# Fitting a Helical Minibinder to a Glutaredoxin Domain

A protein surface that mixes nonpolar side chains with acidic ones poses a chemical problem: a binder must cover the nonpolar groups without stranding the charges away from water or a polar partner. Such a site, on a glutaredoxin domain-containing protein from Thermoplasmata, was the target of a 68-residue minibinder. All structures and effects on binding described here were computed, not measured.

Target sequence: MTEIKLFTKNDCGKCDFVKERMPKGLEVEYYNVDTADGLAEGAFYEVLDKGFPVLVVDESIVAEDGSPVLKKLQELAGHK

Starting binder sequence: NEEIIELVERVVEILRKRRRIFKLSPELRKKMENIVRFLKKYLRERIDDEKLLRRVEALLDELDMDFQ

Predicted starting complex, target first:
């Protein structure tokens, strides 16, 4: 099973852009790094120094920033 | 402020619960060392109070020492 994690932060327009356009049919775990759980998870997957939002698939960072993340999500949804 | 301390204490608690798994593998031990280093860098840029920063770093150092 493919595990998809989307890391966001507060006051992040690019994060909102991706969330508003999230493709249907994906199970996405949402983590806000301004919360304790999100910060711990973000540190674990080494996303804290990237451009948000950050997309992690199966333990690997596969995209960062709004448009690249959205494009990758669309690809994942199209292959199912 | 105290909100930052509570946040860090919860992060440390979450990571300590994962501690047993980390000790079973040298690669996971190195990952924990990297996590502590990234957290210190992240929090140093966000904490202005020197006393608070020292307390936060001590909590993170205790976590890192647990893997020795």

In the starting model, two binder helices lay against a target helix and its flanking loops. From helix 1, Leu7, Arg10, Val11 and Ile14 covered the target between its Thr35 and Ala40, while Arg18 formed a salt bridge with target Glu41. Phe22, in a loop, touched target Phe44. From helix 2, Lys31, Ile35, Phe38, Leu39 and Tyr42 met target Leu39, Ala43, Phe44, Glu46 and Leu48.

Each mutant was made from, and compared with, the best design up to that point, called the working design. Residues belong to the binder unless marked as the target's.

## 1. Ile35Leu and Leu39Gln

The predicted interface for Ile35Leu with Leu39Gln was worse than that of the starting design. In helix 2, Ile35 had rested against target Ala43 and Phe44, and binder Leu39 against target Leu39 and Ala43. The mutant could not be placed reliably on the target. A polar amide may have suited this nonpolar patch poorly, although the altered branching at position 35 could also have contributed.

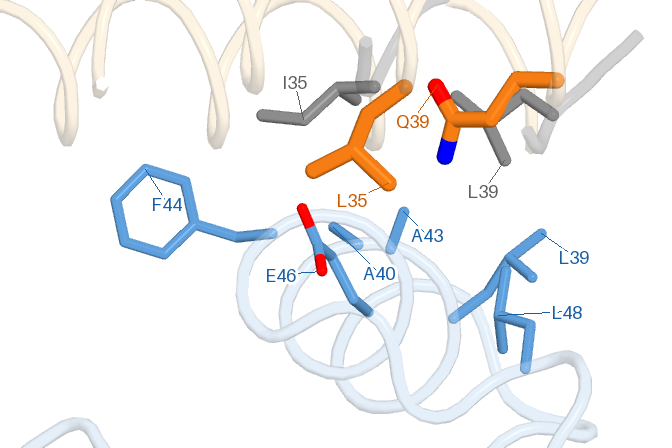
Ile35Leu and Leu39Gln near target Leu39, Ala43 and Phe44, with old side chains in gray, new ones in orange and target residues in blue. These views use one predicted model apiece and draw its polar contacts as dashes; the text follows the consensus of the predictions, so the two can differ.

## 2. Lys31Ser

Lys31Ser appeared to leave predicted binding about the same. Lys31, in helix 2, had lain against target Phe44, hydrogen-bonded to its backbone and formed a salt bridge with target Glu46. The short serine made no lasting contact. Those interactions were perhaps worth little overall, as often happens when exposed polar groups compete with water. With no gain, the swap was not kept.

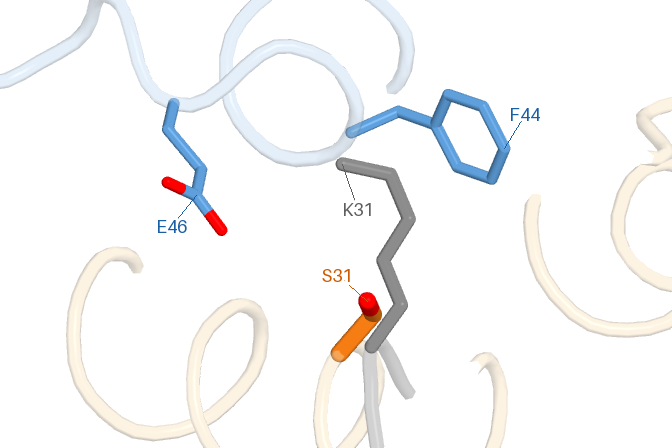
Lys31Ser beside target Phe44 and Glu46.

## 3. Asn34Tyr and Tyr42Leu

According to the model, Asn34Tyr with Tyr42Leu probably lowered affinity. In helix 2, Asn34 had only grazed target Glu46, whereas Tyr42 had covered target Leu39 and Leu48. No dependable arrangement of the complex emerged. Leucine may have been too short to replace the ring at position 42, or the new ring at 34 may have crowded the interface.

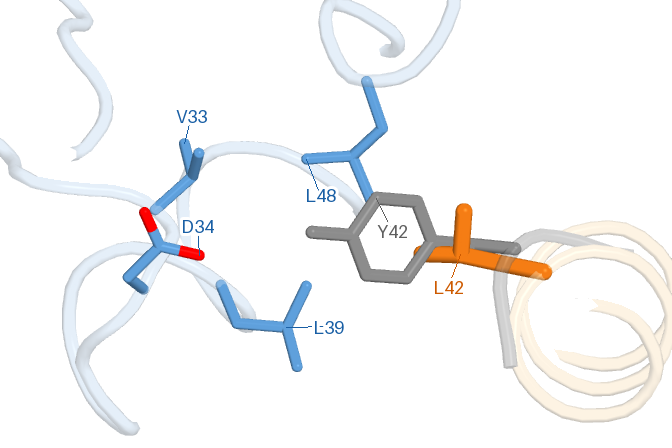
Tyr42Leu with target Val33, Asp34, Leu39 and Leu48.

## 4. Lys31Met and Tyr42Ile

The mutant with Lys31Met and Tyr42Ile was predicted to be a poorer binder, and its position on the target was uncertain. Methionine lacked the amino group that had engaged target Glu46 and the backbone of target Phe44. Because serine had been tolerated at position 31, suspicion fell mainly on removing the tyrosine from target Leu39 and Leu48, though methionine was never tested alone.

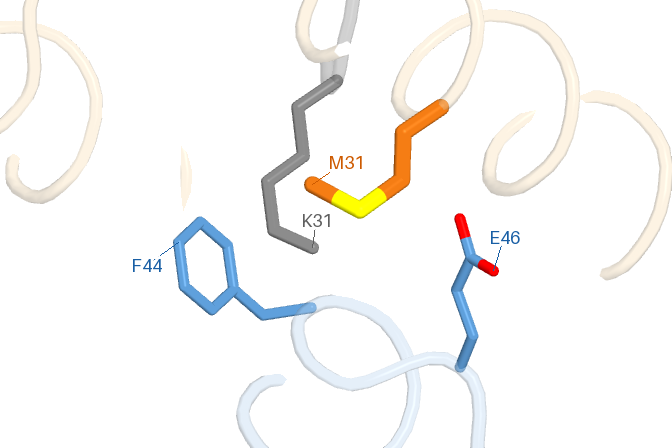
Lys31Met next to target Phe44 and Glu46.

## 5. Leu7Phe and Ile35Ala

The mutant combining Leu7Phe and Ile35Ala was expected to bind far more strongly than the starting design, and it became the working design. In helix 1, Phe7 presented a broader surface to the residues leucine had touched, target Thr35, Ala36 and Leu39. In helix 2, Ala35 kept contact with target Ala43 but no longer reached target Phe44, which Leu28 and Met32 now met. Phe38 gained contact with target Asp49, while Lys31 lost its salt bridge.

A larger side chain on one helix and a smaller one on the other may have let the binder settle more closely. Neither swap could be credited alone.

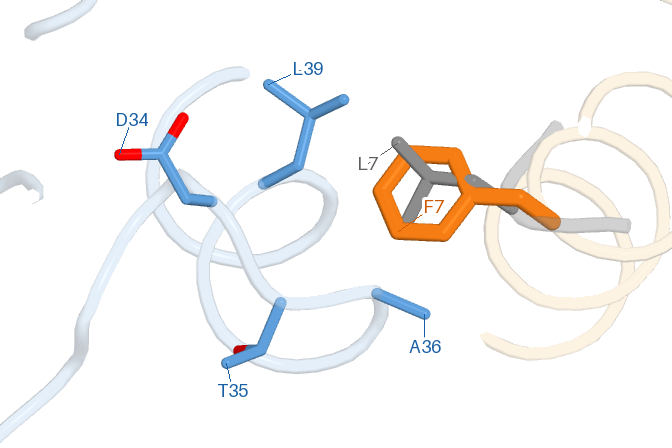
Leu7Phe with target Asp34, Thr35, Ala36 and Leu39.

## 6. Phe7Ser and Arg18Leu

Carrying Phe7Ser and Arg18Leu, the binder formed a much weaker predicted interaction than the working design, with no well-defined placement. Serine removed the ring that had covered target Thr35, Ala36 and Leu39, and leucine removed the charge paired with target Glu41. Helix 1 thus probably lost support at both ends.

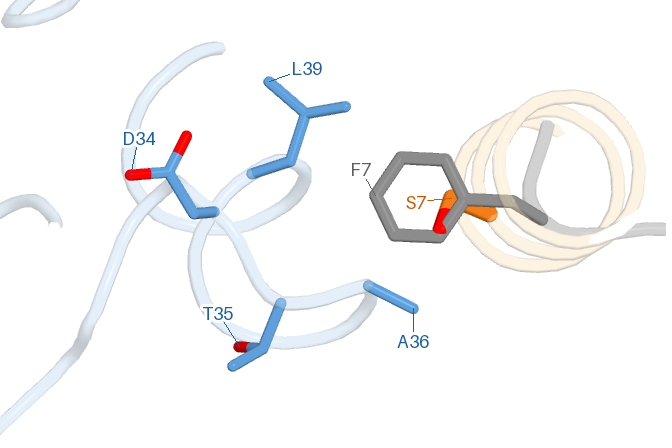
Phe7Ser near target Thr35, Ala36 and Leu39.

## 7. Leu28Gln and Lys31Leu

The computed interface for Leu28Gln with Lys31Leu was far worse than that of the working design. Both original residues had touched target Phe44, and Lys31 had also hydrogen-bonded to its backbone. The mutant's contacts could not be established. Placing a polar glutamine beside that aromatic ring was a plausible cost, but its effect could not be separated from the change at position 31.

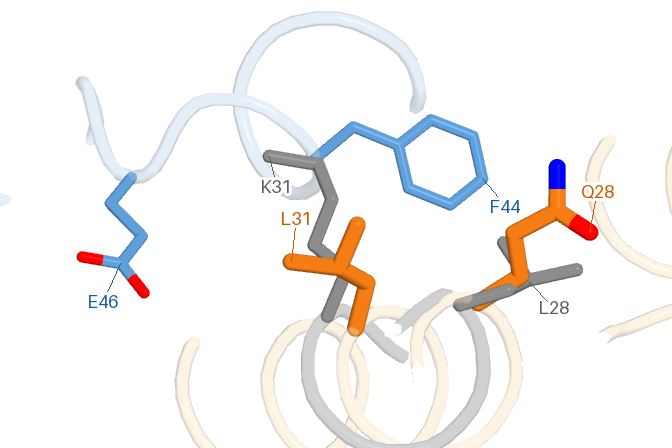
Leu28Gln and Lys31Leu with target Phe44 and Glu46.

## 8. Phe38Ile and Tyr42Arg

Phe38Ile with Tyr42Arg appeared to impair modelled binding. Phe38 had lain against target Glu46 and Asp49, whereas Ile38 touched target Leu48. Arg42 kept contact with target Leu39 and formed a salt bridge with target Asp34, but gave up the tyrosine's contact with target Leu48. The new charge pair evidently did not repay what the two swaps cost.

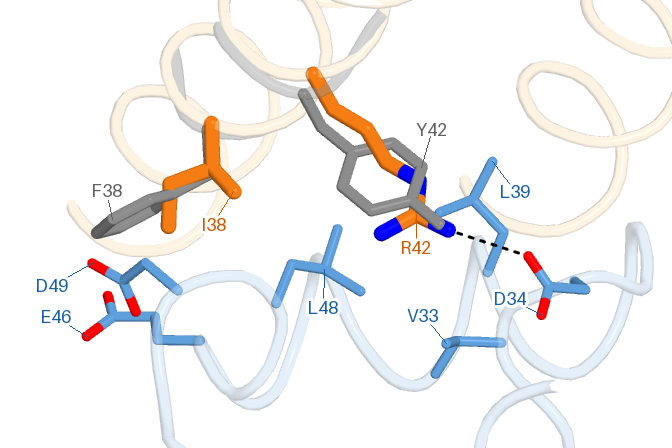
Phe38Ile and Tyr42Arg among target Asp34, Leu39, Glu46, Leu48 and Asp49.

## 9. Val11Ile and Leu28Val

In the model, Val11Ile with Leu28Val probably lowered affinity by a large margin. Ile11, in helix 1, touched target Ala36, Leu39 and Ala40 just as valine had. Val28, however, no longer held against target Phe44, and Ile14 lost contact with target Ala36. The shorter side chain at 28 may have left a gap, while the extra carbon at 11 may have nudged helix 1 outward.

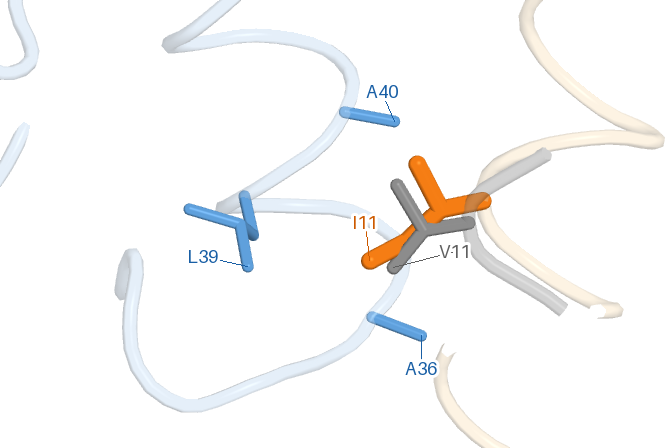
Val11Ile facing target Ala36, Leu39 and Ala40.

## 10. Phe7Ala and Ala35Tyr

For Phe7Ala with Ala35Tyr, the computed verdict was a greatly impaired binder, and no trustworthy complex was obtained. These swaps ran opposite to the size changes of mutant 5. Alanine could cover little of target Thr35, Ala36 and Leu39, while tyrosine presumably needed more room than was available opposite target Ala43.

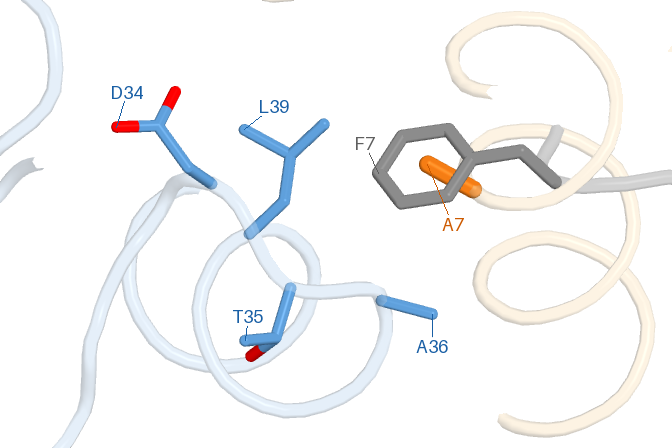
Phe7Ala, laid onto the earlier design's pose, near target Thr35, Ala36 and Leu39.

## 11. Val11Ala and Leu15Asn

The mutant with Val11Ala and Leu15Asn was expected to bind far more weakly than the working design. Val11 and Leu15, one turn apart in helix 1, had both touched target Ala40, with Val11 also reaching target Ala36 and Leu39. Shrinking one and making the other polar probably eroded this nonpolar contact, although the mutant's placement was too uncertain to show it.

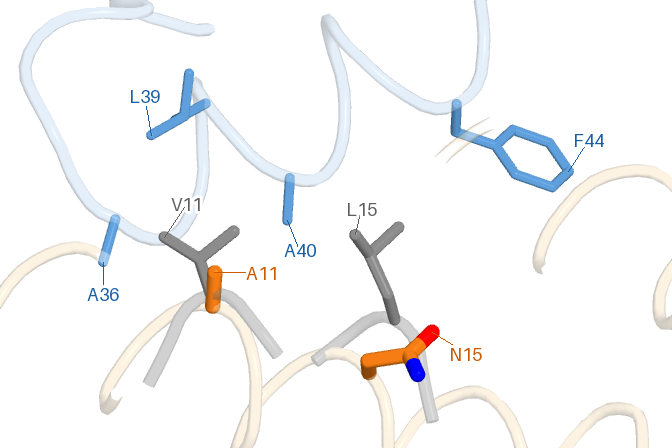
Val11Ala and Leu15Asn with target Ala36, Leu39, Ala40 and Phe44.

## 12. Val11Phe and Arg18His

With Val11Phe and Arg18His, the binder's predicted interaction was much weaker than that of the working design, and its geometry was unresolved. A phenyl ring may have been too bulky for the space valine occupied against target Ala36 and Ala40. Histidine, shorter than arginine and mostly uncharged at neutral pH, was also unlikely to preserve the salt bridge with target Glu41.

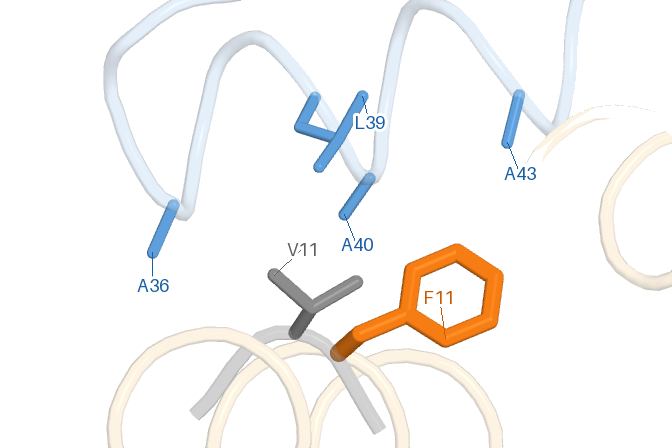
Val11Phe, superimposed on the earlier design's pose, with target Ala36, Leu39, Ala40 and Ala43.

## 13. Glu33Leu

The predicted interface for Glu33Leu was better than that of the working design, and the swap was carried forward. Neither residue at this helix 2 position made a persistent target contact, and binder Leu39 lost its contact with target Ala43, so the contacts did not explain the gain. Removing a negative charge from a binder facing an acidic site may have helped.

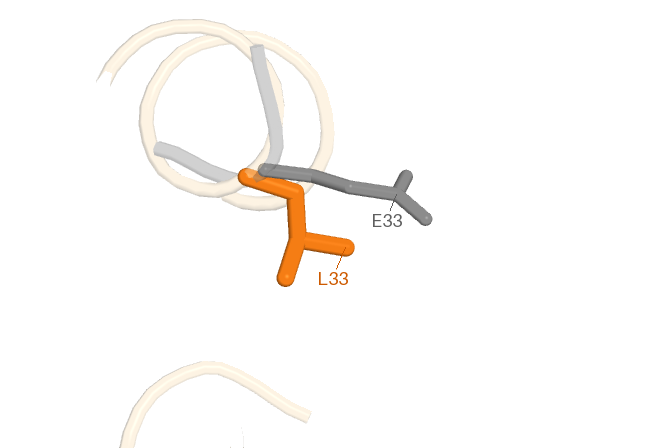
Glu33Leu, with no target residue close enough to be drawn.

## 14. Arg18Phe

Arg18Phe appeared to weaken predicted binding. Phenylalanine still touched target Glu41 and Phe44 but could not form the salt bridge. Phe22 gained contact with target Phe44, and binder Leu39 with target Ala43, without making up the difference. This single swap gave the clearest suggestion that the target's carboxylate favored a charged partner over a nonpolar cover.

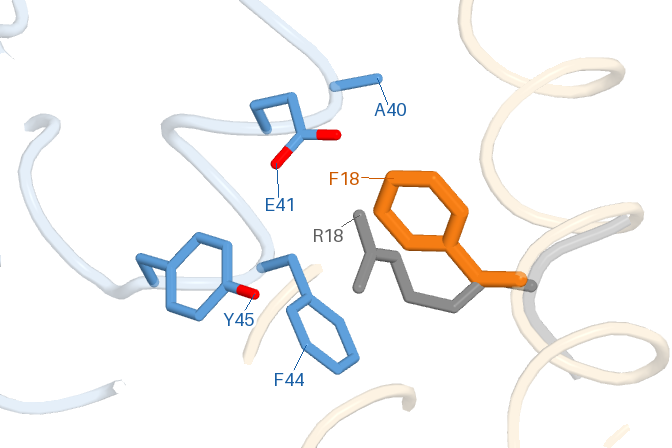
Arg18Phe beside target Ala40, Glu41, Phe44 and Tyr45.

## 15. Phe38Ile and Asp64Arg

According to the model, Phe38Ile with Asp64Arg probably raised affinity, and both swaps entered the working design. Ile38 kept contact with target Glu46 and exchanged target Asp49 for target Leu48, a more natural partner for a hydrocarbon. Position 64, in helix 3, had no stable target contact before or after, though its charge reversal may have helped at a distance.

Phe38Ile had also appeared in mutant 8. The contrast pointed to Tyr42Arg as the liability there, without proving that isoleucine helped on its own.

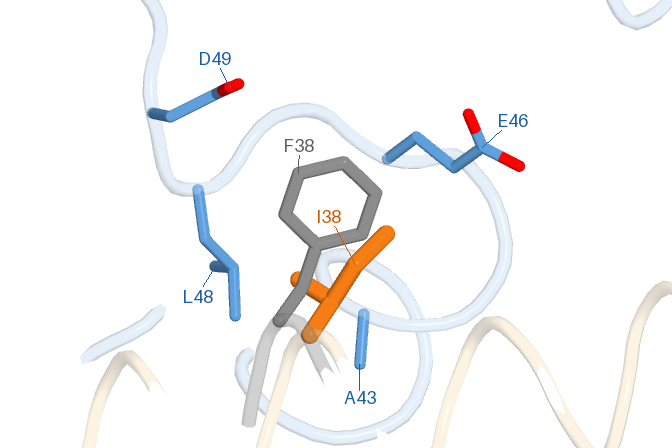
Phe38Ile with target Ala43, Glu46, Leu48 and Asp49.

## 16. Glu27Arg and Met32Leu

The mutant with Glu27Arg and Met32Leu was predicted to be an improved binder and became the working design. Leu32 lay against target Phe44 as methionine had, perhaps giving up less flexibility to do so. Position 27, also in helix 2, remained without a lasting target contact, but arginine again made the binder more positive. The contacts did not reveal which swap mattered.

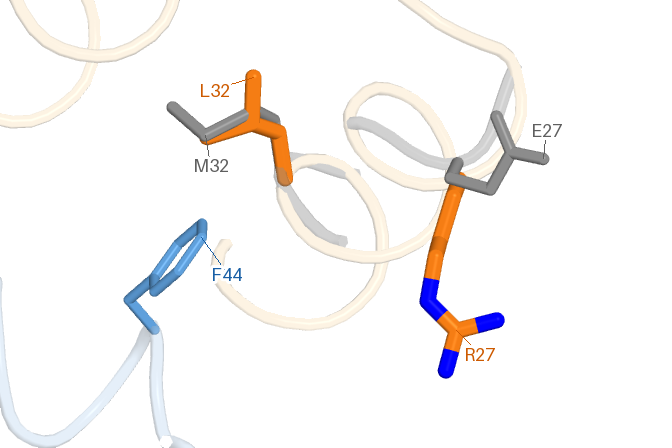
Glu27Arg and Met32Leu with target Phe44.

## 17. Ile38Lys and Tyr42Met

The mutant combining Ile38Lys and Tyr42Met was expected to bind much more weakly than the working design, and it found no convincing position on the target. Both original residues had touched target Leu48. Lysine might have paired with target Glu46, but it also brought a charge to a nonpolar contact, while methionine removed the ring that had spanned target Leu39 and Leu48.

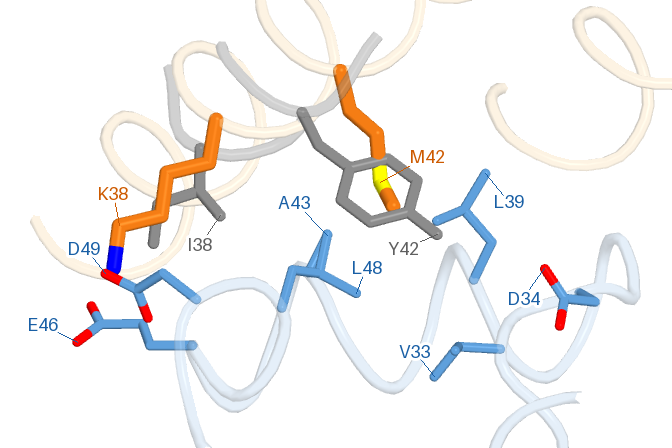
Ile38Lys and Tyr42Met near target Leu39, Ala43, Glu46 and Leu48.

## 18. Arg18Trp and Ala35Ile

Carrying Arg18Trp and Ala35Ile, the binder formed a weaker modelled interaction than the working design. Trp18 touched target Ala40 and Phe44, but the salt bridge with target Glu41 was gone. Ile35 reached target Phe44 as well as target Ala43, which Ile38 now also met. Lys31 recovered its bonds to target Glu46 and the backbone of target Phe44.

Meanwhile, Val11 lost target Leu39 and Ala40, and Ile14 lost target Ala40. The bulkier pair may have tilted the binder, adding contacts along helix 2 at the expense of helix 1.

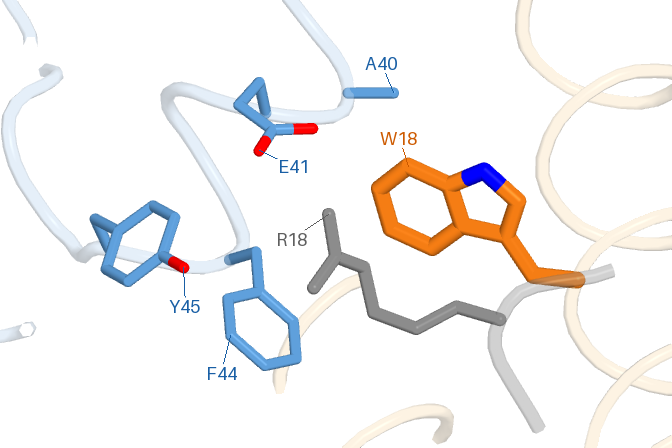
Arg18Trp with target Ala40, Glu41, Phe44 and Tyr45.

## The final design and what the target favored

Mutant 16 was the best design overall, with predicted binding far better than that of the start. It carried Leu7Phe, Glu27Arg, Met32Leu, Glu33Leu, Ile35Ala, Phe38Ile and Asp64Arg.

Final binder sequence: NEEIIEFVERVVEILRKRRRIFKLSPRLRKKLLNAVRILKKYLRERIDDEKLLRRVEALLDELRMDFQ

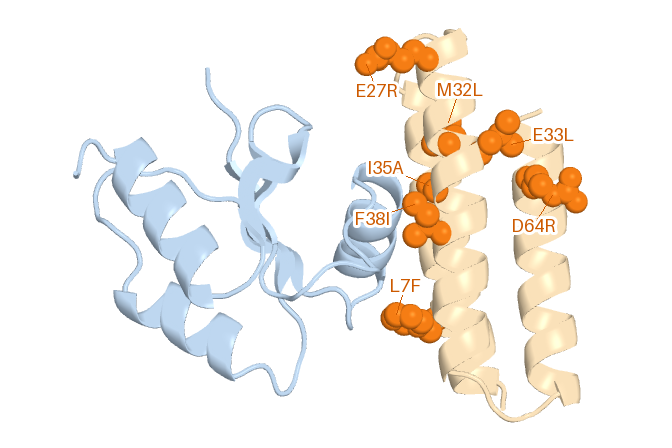
The final complex, with the target in pale blue, the binder in pale orange and side chains that differ from the start as orange spheres.

The predictions favored a nonpolar face sized to fit the target helix. On helix 1, this meant a large ring at position 7 over target Thr35, Ala36 and Leu39, a compact valine at 11, and the aliphatic Ile14 and Leu15 around target Ala40. On helix 2, it meant leucines at 28 and 32 against target Phe44, a small alanine at 35 opposite target Ala43, and Ile38, Leu39 and the aromatic Tyr42 over target Leu39 and Leu48. Most of these preferences were inferred from paired swaps or from contacts alone.

Among polar interactions, the predictions most clearly favored arginine at 18 opposite target Glu41. Asn34 hydrogen-bonded to target Glu46 in the final model, whereas the Lys31 salt bridge to that residue seemed dispensable. Less negative charge outside the contact surface, at 27, 33 and 64, also accompanied gains.

The changes to avoid, by these predictions, were shrinking position 7, resizing 11, enlarging 35, removing the charge at 18, replacing Tyr42, and putting polar side chains at 15, 28, 38 or 39.